Q: The site on this target poses a mixed chemical problem. Nonpolar helix surface lies among charged side chains of both signs, with exposed backbone nearby, so a binder needs greasy contact, matched charge and hydrogen bonds all at once. The target is UPF0235 protein GX748_01945, from the PVC group, and the binder is an antibody Fv. Each chain is numbered sequentially as shown.
Target: MPWLTPTSDGCTVTVKATPRANRSEITGADPDWLRVRLQAPPVDGKANTELAALFASIFSIPKRAVELLSGDTARLKRIKLHGVPAETAAAVVARLTHDA
Starting VH and VL: VH: DVQLQESGPSLVKPSQTLSLTCSVTGDPDSAWPLSWIRKFPGNRLEYMGYVKSSGKTYYNPSLKSRISITRDTSKNQYYLDLNSVTTEDTATYYCANLMLDYWGQGTLVTVSA VL: DIVLTQSPATLSVTPGNSVSLSCRASQSVSSVLHWYQQKSHESPRLLIKAASERVSGIPSRFSGSGSGTDFTLSINSVETEDFGMYFCQQARGLYMTFGGGTKLEIK

The predicted pose of the binder on its target:
């Protein structure tokens, strides 16, 4: 899964964020990124703060454990999930994005 | 922090529908997806299913013909319906978040004539 | 379905002694295996996630190990508040499953 990379203390995920949506959610998984919608506009770091809150909630980790690695002003972002093993992240995303 | 609480009747007759509500307070977005789990007499736990933010559901295959999990987003409430119950559905029912680290208190439902 | 088999079903221990609880999976769950404690009249409490990651606030006498199909929860120097049920749970599959539990009771 190119969107998911193991690290020594967690994993890195690549997301493609769409701002100004009706709700914040992970809507799908493409090979190279997770599709994420955010309510916040893409100004003053609000989208990045909301992205961190969304992932912290999904994986039950503190907001500070979600670290933006790149893409501060870009739709394509890389984030680090401290304390979330890659296999755990893969399983959670599979449940969130599984459509019958 | 999120808080979860189950509510509903404690006694249901065989062949009826068991209907429970999970109310979410604190941080309602932390409960997504919402899961239902039950504990039988004798301490066996069974994962029943979950509902996603889209409203789509995934059910334990053993329950698939009888179970429905729904939500009302305006009330931050989630519902479990289990049709055609028998005495073997007597259990304590819990709601929990996706990671199963936040659980409600549980509600005992007895199925008895 | 991924079947988790816990052993022993019941473990009698004198407070102060150490114990190990076993969980075996019918197929590999990698490290996506969690441990719960449930005391009488309480909801399950997550102790260990991802086989070995102690949850914040859980005493250091609890530790987890293993990967693949064989997992162990260890309790060093059991205290009286530790008595109750212990469950393993896999989250590798789309449908999560629980082990049958180990009852930890006073000897």
């Amino acid at each position: 899964m190119p969107w998911l990379t193991p690290t020594s203390d967690g994993c890195t995920v690549t997301v493609k964020a769409t701002p100004r949506a009706n709700r914040s959610e992970i809507t799908g998984a493409d090979p190279d990124w997770l599709r994420v919608r955010l309510q916040a506009p893409p100004v003053d770091g609000k989208a990045n703060t909301e992205l961190a809150a969304l992932f912290a909630s999904i994986f039950s980790i503190p907001k500070r454990a979600v670290e933006l690695l790149s893409g501060d002003t870009a739709r394509l972002k890389r984030i680090k999930l401290h304390g979330v093993p890659a296999e755990t992240a893969a399983a959670v995303v599979a449940r969130l994005t599984h459509d019958a | 922090d999120v808080q979860l609480q189950e509510s509903g009747p404690s006694l249901v007759k065989p062949s009826q529908t068991l209907s429970l509500t999970c109310s979410v307070t604190g941080d309602p977005d932390s409960a997504w997806p919402l899961s239902w789990i039950r504990k039988f007499p004798g301490n066996r736990l069974e994962y029943m299913g979950y509902v996603k933010s889209s409203g789509k559901t995934y059910y334990n295959p053993s329950l698939k013909s009888r179970i429905s999990i729904t939500r009302d987003t305006s009330k931050n409430q989630y519902y479990l319906d289990l049709n055609s119950v028998t005495t073997e559905d007597t259990a304590t029912y819990y709601c929990a978040n996706l990671m199963l680290d936040y659980w409600g208190q549980g509600t005992l439902v007895t199925v008895s004539a | 379905d991924i079947v988790l088999t816990q052993s022993p079903a019941t473990l009698s221990v004198t407070p102060g002694n150490s114990v190990s609880l076993s969980c075996r999976a019918s197929q590999s769950v990698s490290s996506v295996l969690h441990w719960y404690q449930q005391k009488s009249h309480e909801s399950p409490r997550l102790l260990i996630k991802a086989a070995s990651e102690r949850v914040s606030g859980i005493p250091s006498r609890f530790s987890g190990s293993g990967s693949g199909t064989d997992f162990t929860l260890s309790i060093n120097s059991v205290e009286t508040e530790d008595f109750g049920m212990y469950f393993c749970q896999q989250a590798r599959g789309l449908y999560m499953t629980f082990g049958g539990g180990t009852k930890l009771e006073i000897k």
How does the starting design meet the site?

A: All structures and outcomes here are computational predictions, not measurements, and whether any of these designs really binds is unknown. In the starting model, VH covers the target's L96, F59 and S60 with P33, L98 and M99, while Y50 and K52 hydrogen-bond to target backbone around R95, L96 and H98. VL sets V32 against E87 and T88, A50 against P85, and L94 against A94, R95 and H98.

Q: Take VH K52->Y with VL V32->H/A91->L. K52, in CDR-H2, bonds to the backbone of L96 and H98; V32, in CDR-L1, packs against E87 and T88; A91, in CDR-L3, makes a backbone hydrogen bond to R95. What happens?

A: Computed binding goes far down, and the incumbent stays as it is. The model finds no reliable placement for this variant, so no new contacts can be read. Perhaps tyrosine cannot replace lysine's long, charged side chain, but three substitutions arrive together and none can be singled out.

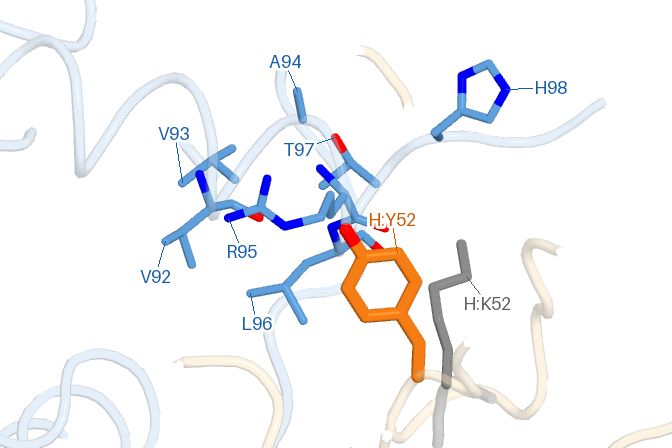
The VH K52->Y substitution, old side chain gray and new one orange, laid onto the earlier design's pose near target residues V92 to H98 in blue. Only one of the repeated predictions is pictured each time, with dashes for its possible hydrogen bonds; the text goes by what most predictions agree on, which may be fewer bonds.

Q: Now VL S30->K alone. S30 sits in CDR-L1 and only grazes the target's E87. Does a lysine matter there?

A: Yes: this variant is superior by the score, and K30 is carried forward. K30 now rests against E87, and the likely reason is attraction between opposite charges. The gain comes even though the model loses a salt bridge elsewhere, between VH K56 and the target's D99.

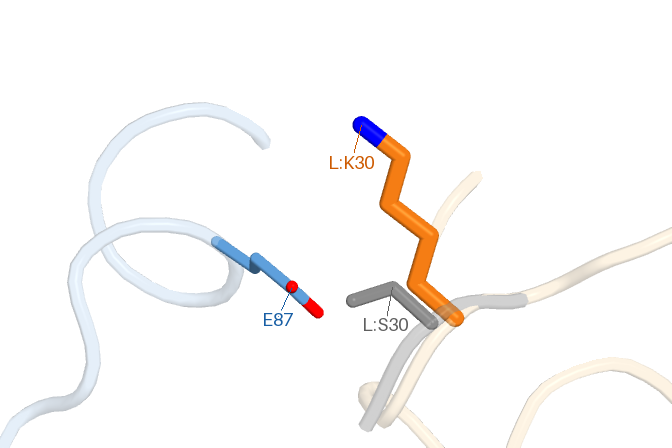
The VL S30->K substitution beside the target's E87.

Q: Next is a VH trio, S54->Y/D101->F/Y102->E. S54, in CDR-H2, lightly touches the target's R23 and E25. In CDR-H3, D101 hydrogen-bonds to S60, and Y102 has no steady contact. How does it fare?

A: Predicted affinity is far lower, so the incumbent is unchanged. Again the model gives no trustworthy pose, and the new contacts stay unknown. One plausible factor is that phenylalanine's side chain cannot hydrogen-bond to S60 as D101 does, though the trio leaves the blame undivided.

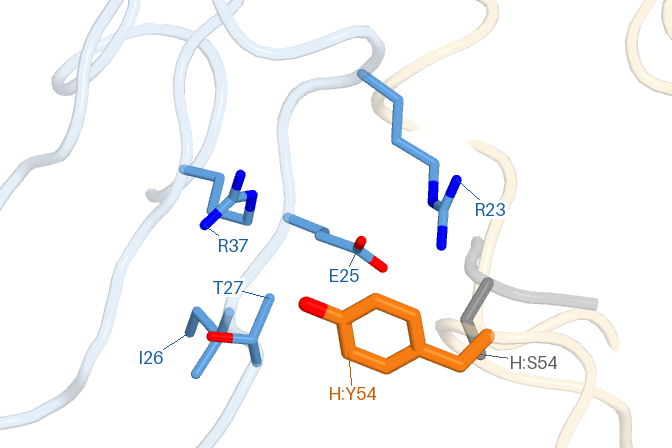
The VH S54->Y substitution, laid onto the earlier design's pose, near the target's R23, E25, I26, T27 and R37.

Q: What about VH K52->L/Y58->G with VL G93->L? K52 bonds to the backbone of L96 and packs on that residue, Y58 in CDR-H2 lies against H98, and G93 in CDR-L3 makes a backbone hydrogen bond to R95.

A: The variant is predicted to weaken binding, and the incumbent holds. L52 packs on R95 and L96, but G58 and L93 have no steady contact. The whole pose shifts, and Y50 loses its hold on R95. A likely cost is polar: leucine cannot make lysine's hydrogen bond. The separate effects remain mixed.

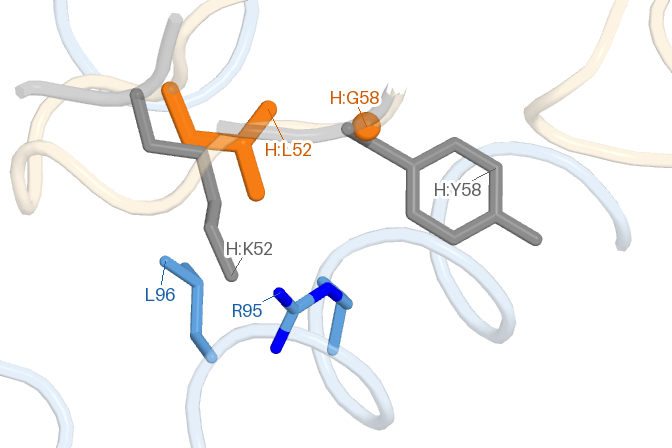
The VH K52->L and Y58->G substitutions, with the old binder laid onto the new pose, near the target's R95 and L96.

Q: Consider VL S31->Y by itself. S31, in CDR-L1, hydrogen-bonds to the target's E87 through both its backbone and its side chain. Can tyrosine take over?

A: By the score it is inferior, so S31 stays. Y31 keeps no steady contact with the target, and both bonds to E87 disappear. Probably the much larger side chain does not fit where the small serine does.

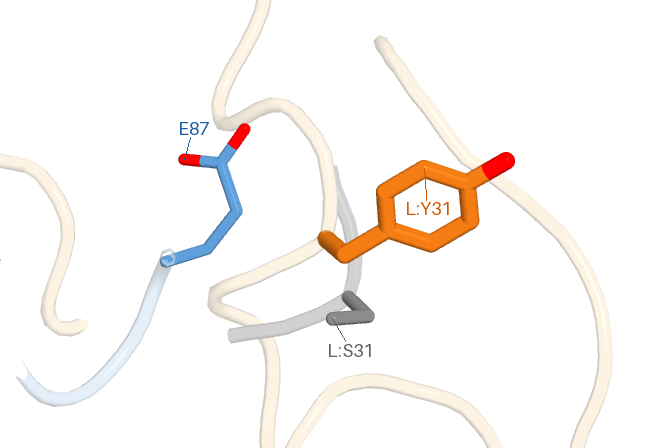
The VL S31->Y substitution beside the target's E87.

Q: Then comes VH S53->P with VL E53->Q. S53, in CDR-H2, hydrogen-bonds to the target's E25; E53, in CDR-L2, has no steady contact. What is the prediction?

A: Computed binding goes up, and both substitutions join the incumbent. The new contacts are faint: P53 brushes R23, and Q53 brushes G83 and P85. With the bond to E25 gone, they do not explain the gain, and the pair cannot be split to show which substitution helps.

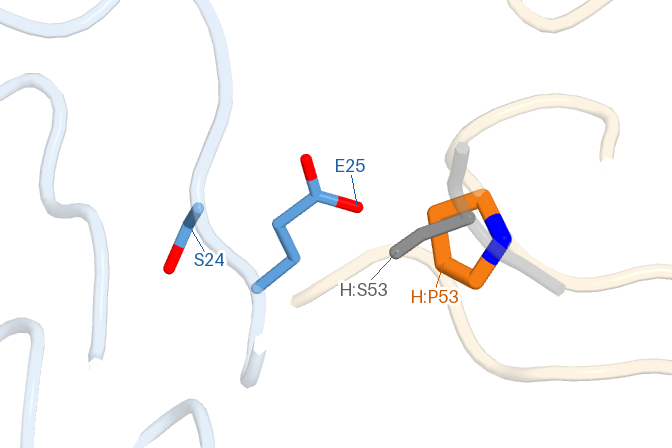
The VH S53->P substitution near the target's S24 and E25.

Q: Try VH A31->N alone. A31 is in CDR-H1 and has no steady contact. Does a polar side chain find a partner?

A: Predicted affinity is about the same, so A31 remains. N31 lightly touches the target's R23 and S24 without forming a hydrogen bond in the model, which may be why little changes.

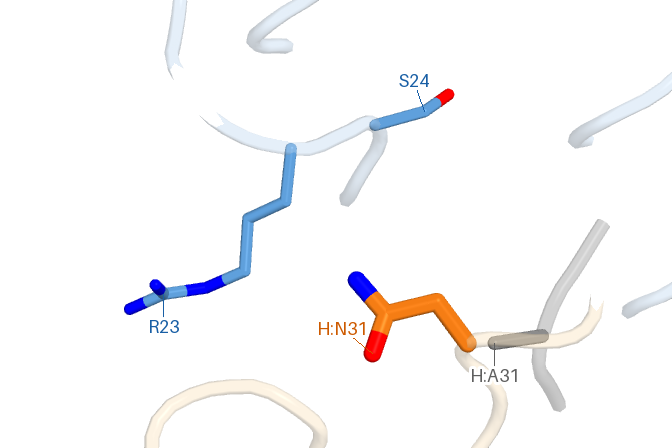
The VH A31->N substitution near the target's R23 and S24.

Q: Next, VH N97->D with VL S31->T/L94->R. N97, in CDR-H3, hydrogen-bonds to S60; S31 holds E87 by backbone and side chain; L94, in CDR-L3, packs on A94, R95 and H98. What follows?

A: This variant is far inferior by the score, and the incumbent stands. D97 keeps the bond to S60. T31 packs on E87 and keeps one hydrogen bond but loses the backbone one. R94 merely grazes H98. The arginine is a reasonable suspect, since it brings positive charge close to the target's own R95, but no substitution is tested separately here.

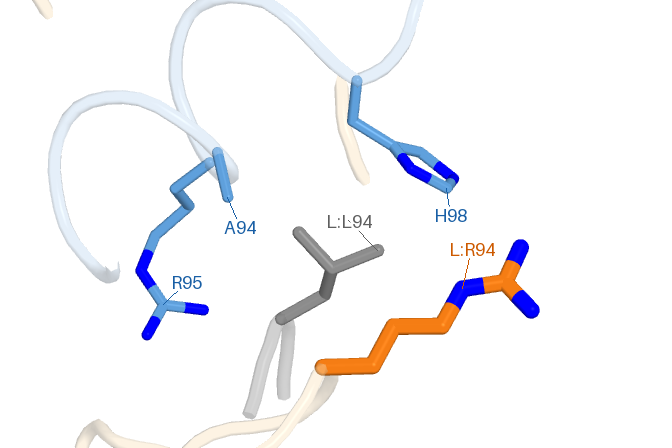
The VL L94->R substitution near the target's A94, R95 and H98.

Q: And VH Y58->H/D101->P with VL R92->T? Y58 packs on H98, D101 hydrogen-bonds to S60, and R92 in CDR-L3 slightly touches A91 of the target.

A: It is predicted to weaken binding greatly, so all three old residues stay. H58 and P101 keep only light contact with H98 and S60, and T92 touches A91 much as before. Elsewhere, P53 now packs on R23, and M99 trades F59 for V92. Proline's side chain cannot form the hydrogen bond that D101 supplies, which may contribute to the loss.

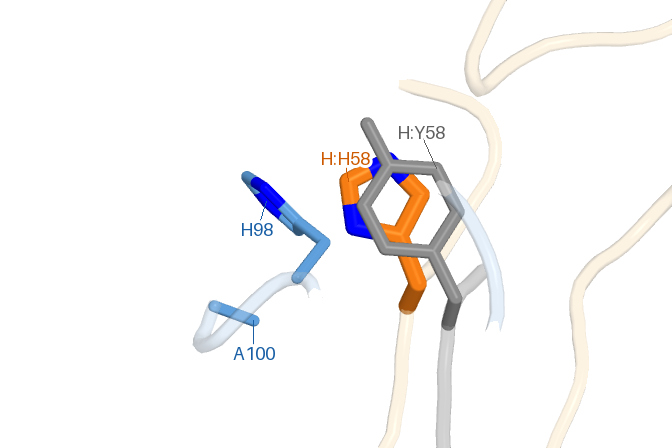
The VH Y58->H substitution near the target's H98 and A100.

Q: Here A31->N returns in VH, joined by L98->F and VL M96->L. A31 still lacks steady contact, L98 in CDR-H3 packs on L96, and M96 in CDR-L3 packs on R95. How does the combination do?

A: It is superior by the score, and all three enter the incumbent. N31 packs on L54 and makes a backbone hydrogen bond to S57, F98 spreads over V92, R95 and L96, and L96 of VL still packs on R95. Some contacts from Y50 and K52 are lost. The broader nonpolar cover from F98 may help, but the credit belongs to the set; A31->N alone makes no clear difference earlier.

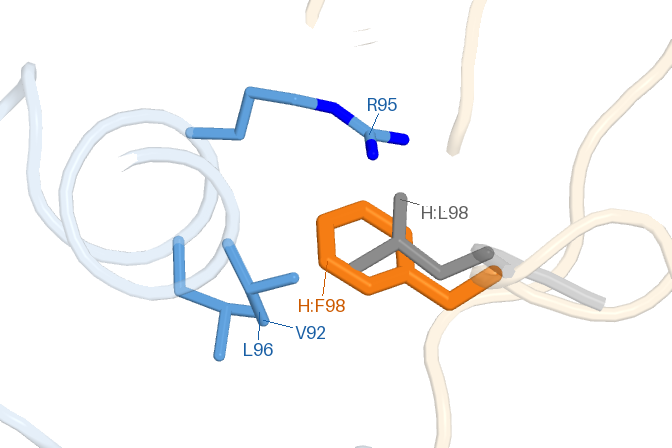
The VH L98->F substitution near the target's V92, R95 and L96.

Q: What does VL G93->N do? In the incumbent, G93 only grazes R95.

A: Computed binding holds steady, and G93 is kept. N93 grazes R95 in the same way, while L94 loses its packing on A94. Since the new side chain gains no firm partner, a flat result seems reasonable.

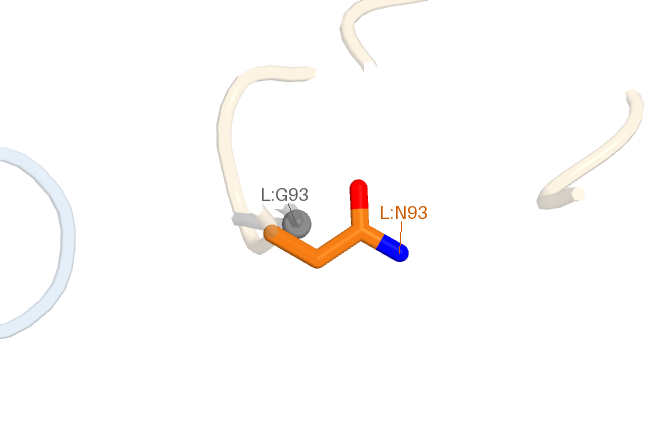
The VL G93->N substitution, with no target residue close enough to be drawn.

Q: Now VH F98->W with VL L94->V. F98 packs on V92, R95 and L96; L94 packs on A94, R95 and H98. Is a bigger ring with a smaller aliphatic a good trade?

A: Computed binding falls far, and the incumbent is unchanged. W98 keeps all of F98's packing and even gains a hydrogen bond to the backbone of I58, but V94 retains only H98. The smaller valine covers less surface, which is a possible cause, though the pair is not separated.

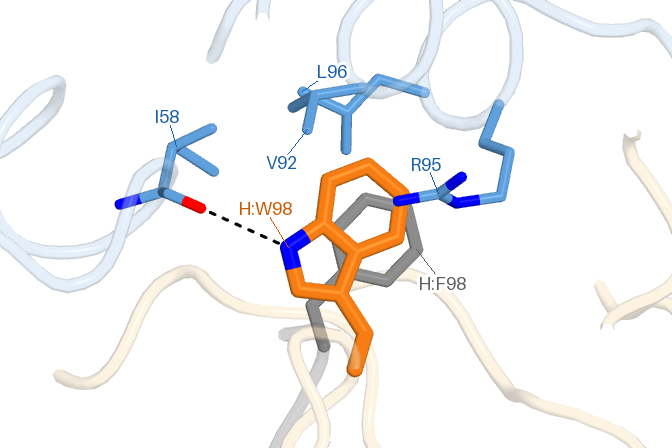
The VH F98->W substitution near the target's I58, V92, R95 and L96.

Q: Consider VH Y58->N with VL A50->K/L94->F. Y58 packs on H98, A50 in CDR-L2 on P85, and L94 on A94, R95 and H98.

A: Predicted affinity is much lower, and none of the three is adopted. N58 just brushes R95, H98 and D99; K50 packs on P85 and T88; F94 keeps A94 and H98 but not R95. Losing tyrosine's aromatic surface against H98 may hurt, but the contributions cannot be told apart.

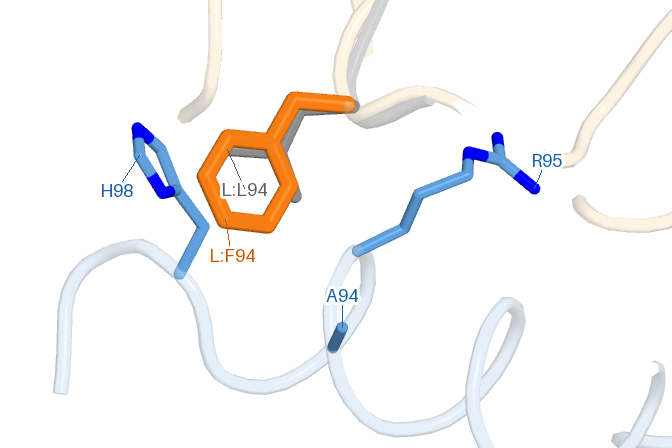
The VL L94->F substitution near the target's A94, R95 and H98.

Q: Does VL L94->W, made alone, clarify that position? L94 still packs on A94, R95 and H98.

A: It does: the variant is inferior by the score, so L94 stays. W94 packs on A94 and H98 but gives up R95, and a new hydrogen bond from N97 to S60 does not make up for it. Tryptophan's bulk is probably a poor match for the space leucine fills.

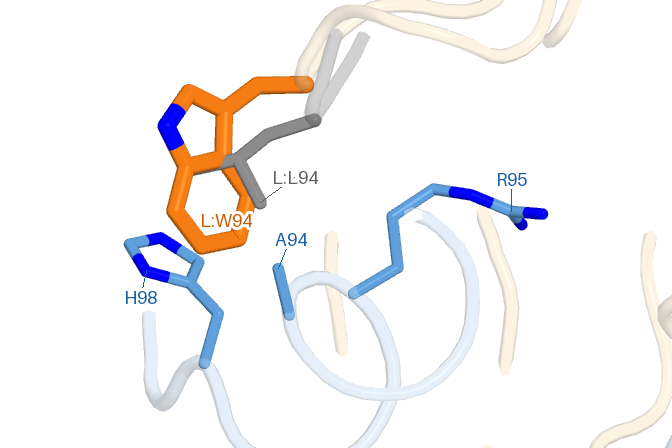
The VL L94->W substitution near the target's A94, R95 and H98.

Q: And VH S54->A with VL G93->Q? S54 lightly touches R23 and E25, and G93 grazes R95.

A: The prediction barely moves, and the incumbent remains. A54 packs on R23, Q93 grazes R95 as glycine does, and L94 loses A94. Neither old side chain makes a strong contact, so there is probably little to lose.

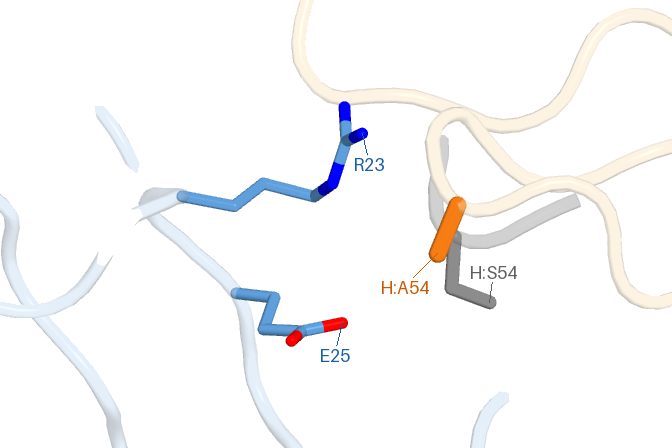
The VH S54->A substitution near the target's R23 and E25.

Q: Which design stands at the end?

A: The overall best is the incumbent carrying VH A31->N/S53->P/L98->F and VL S30->K/E53->Q/M96->L. Its predicted affinity is far higher than the starting design's.
Final VH and VL: VH: DVQLQESGPSLVKPSQTLSLTCSVTGDPDSNWPLSWIRKFPGNRLEYMGYVKPSGKTYYNPSLKSRISITRDTSKNQYYLDLNSVTTEDTATYYCANFMLDYWGQGTLVTVSA VL: DIVLTQSPATLSVTPGNSVSLSCRASQSVKSVLHWYQQKSHESPRLLIKAASQRVSGIPSRFSGSGSGTDFTLSINSVETEDFGMYFCQQARGLYLTFGGGTKLEIK

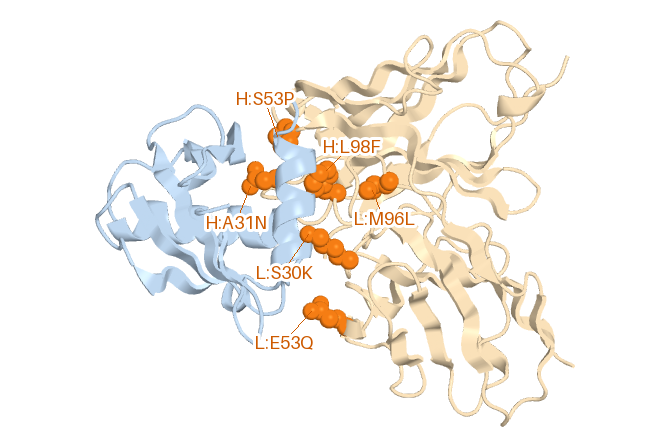
The whole final complex, target pale blue and binder pale orange, with the side chains that differ from the start as orange spheres.

Q: What, then, does this target want from a binder?

A: The predictions favor nonpolar cover over V92, R95 and L96, where VH F98 sits, and a leucine at VL 94. Tryptophan there is worse alone, and arginine, valine and phenylalanine all appear in losing combinations. Near E87, they favor a positive side chain at VL 30 and a small serine at VL 31, where tyrosine alone does harm. VH K52, Y58 and D101 look worth keeping for their hydrogen bonds and aromatic packing, but that advice is tentative, because every change to them comes with others. VH 53 and VL 53 favor proline and glutamine as a pair, for reasons the contacts leave open. VH 54 and VL 93 look more tolerant: alanine at 54 and asparagine or glutamine at 93 change little, though larger tyrosine and leucine occur in losing sets. What to avoid is oversized side chains at VL 31 and 94, and, more cautiously, added positive charge beside R95 or the loss of polar groups that reach S60 and the backbone near L96.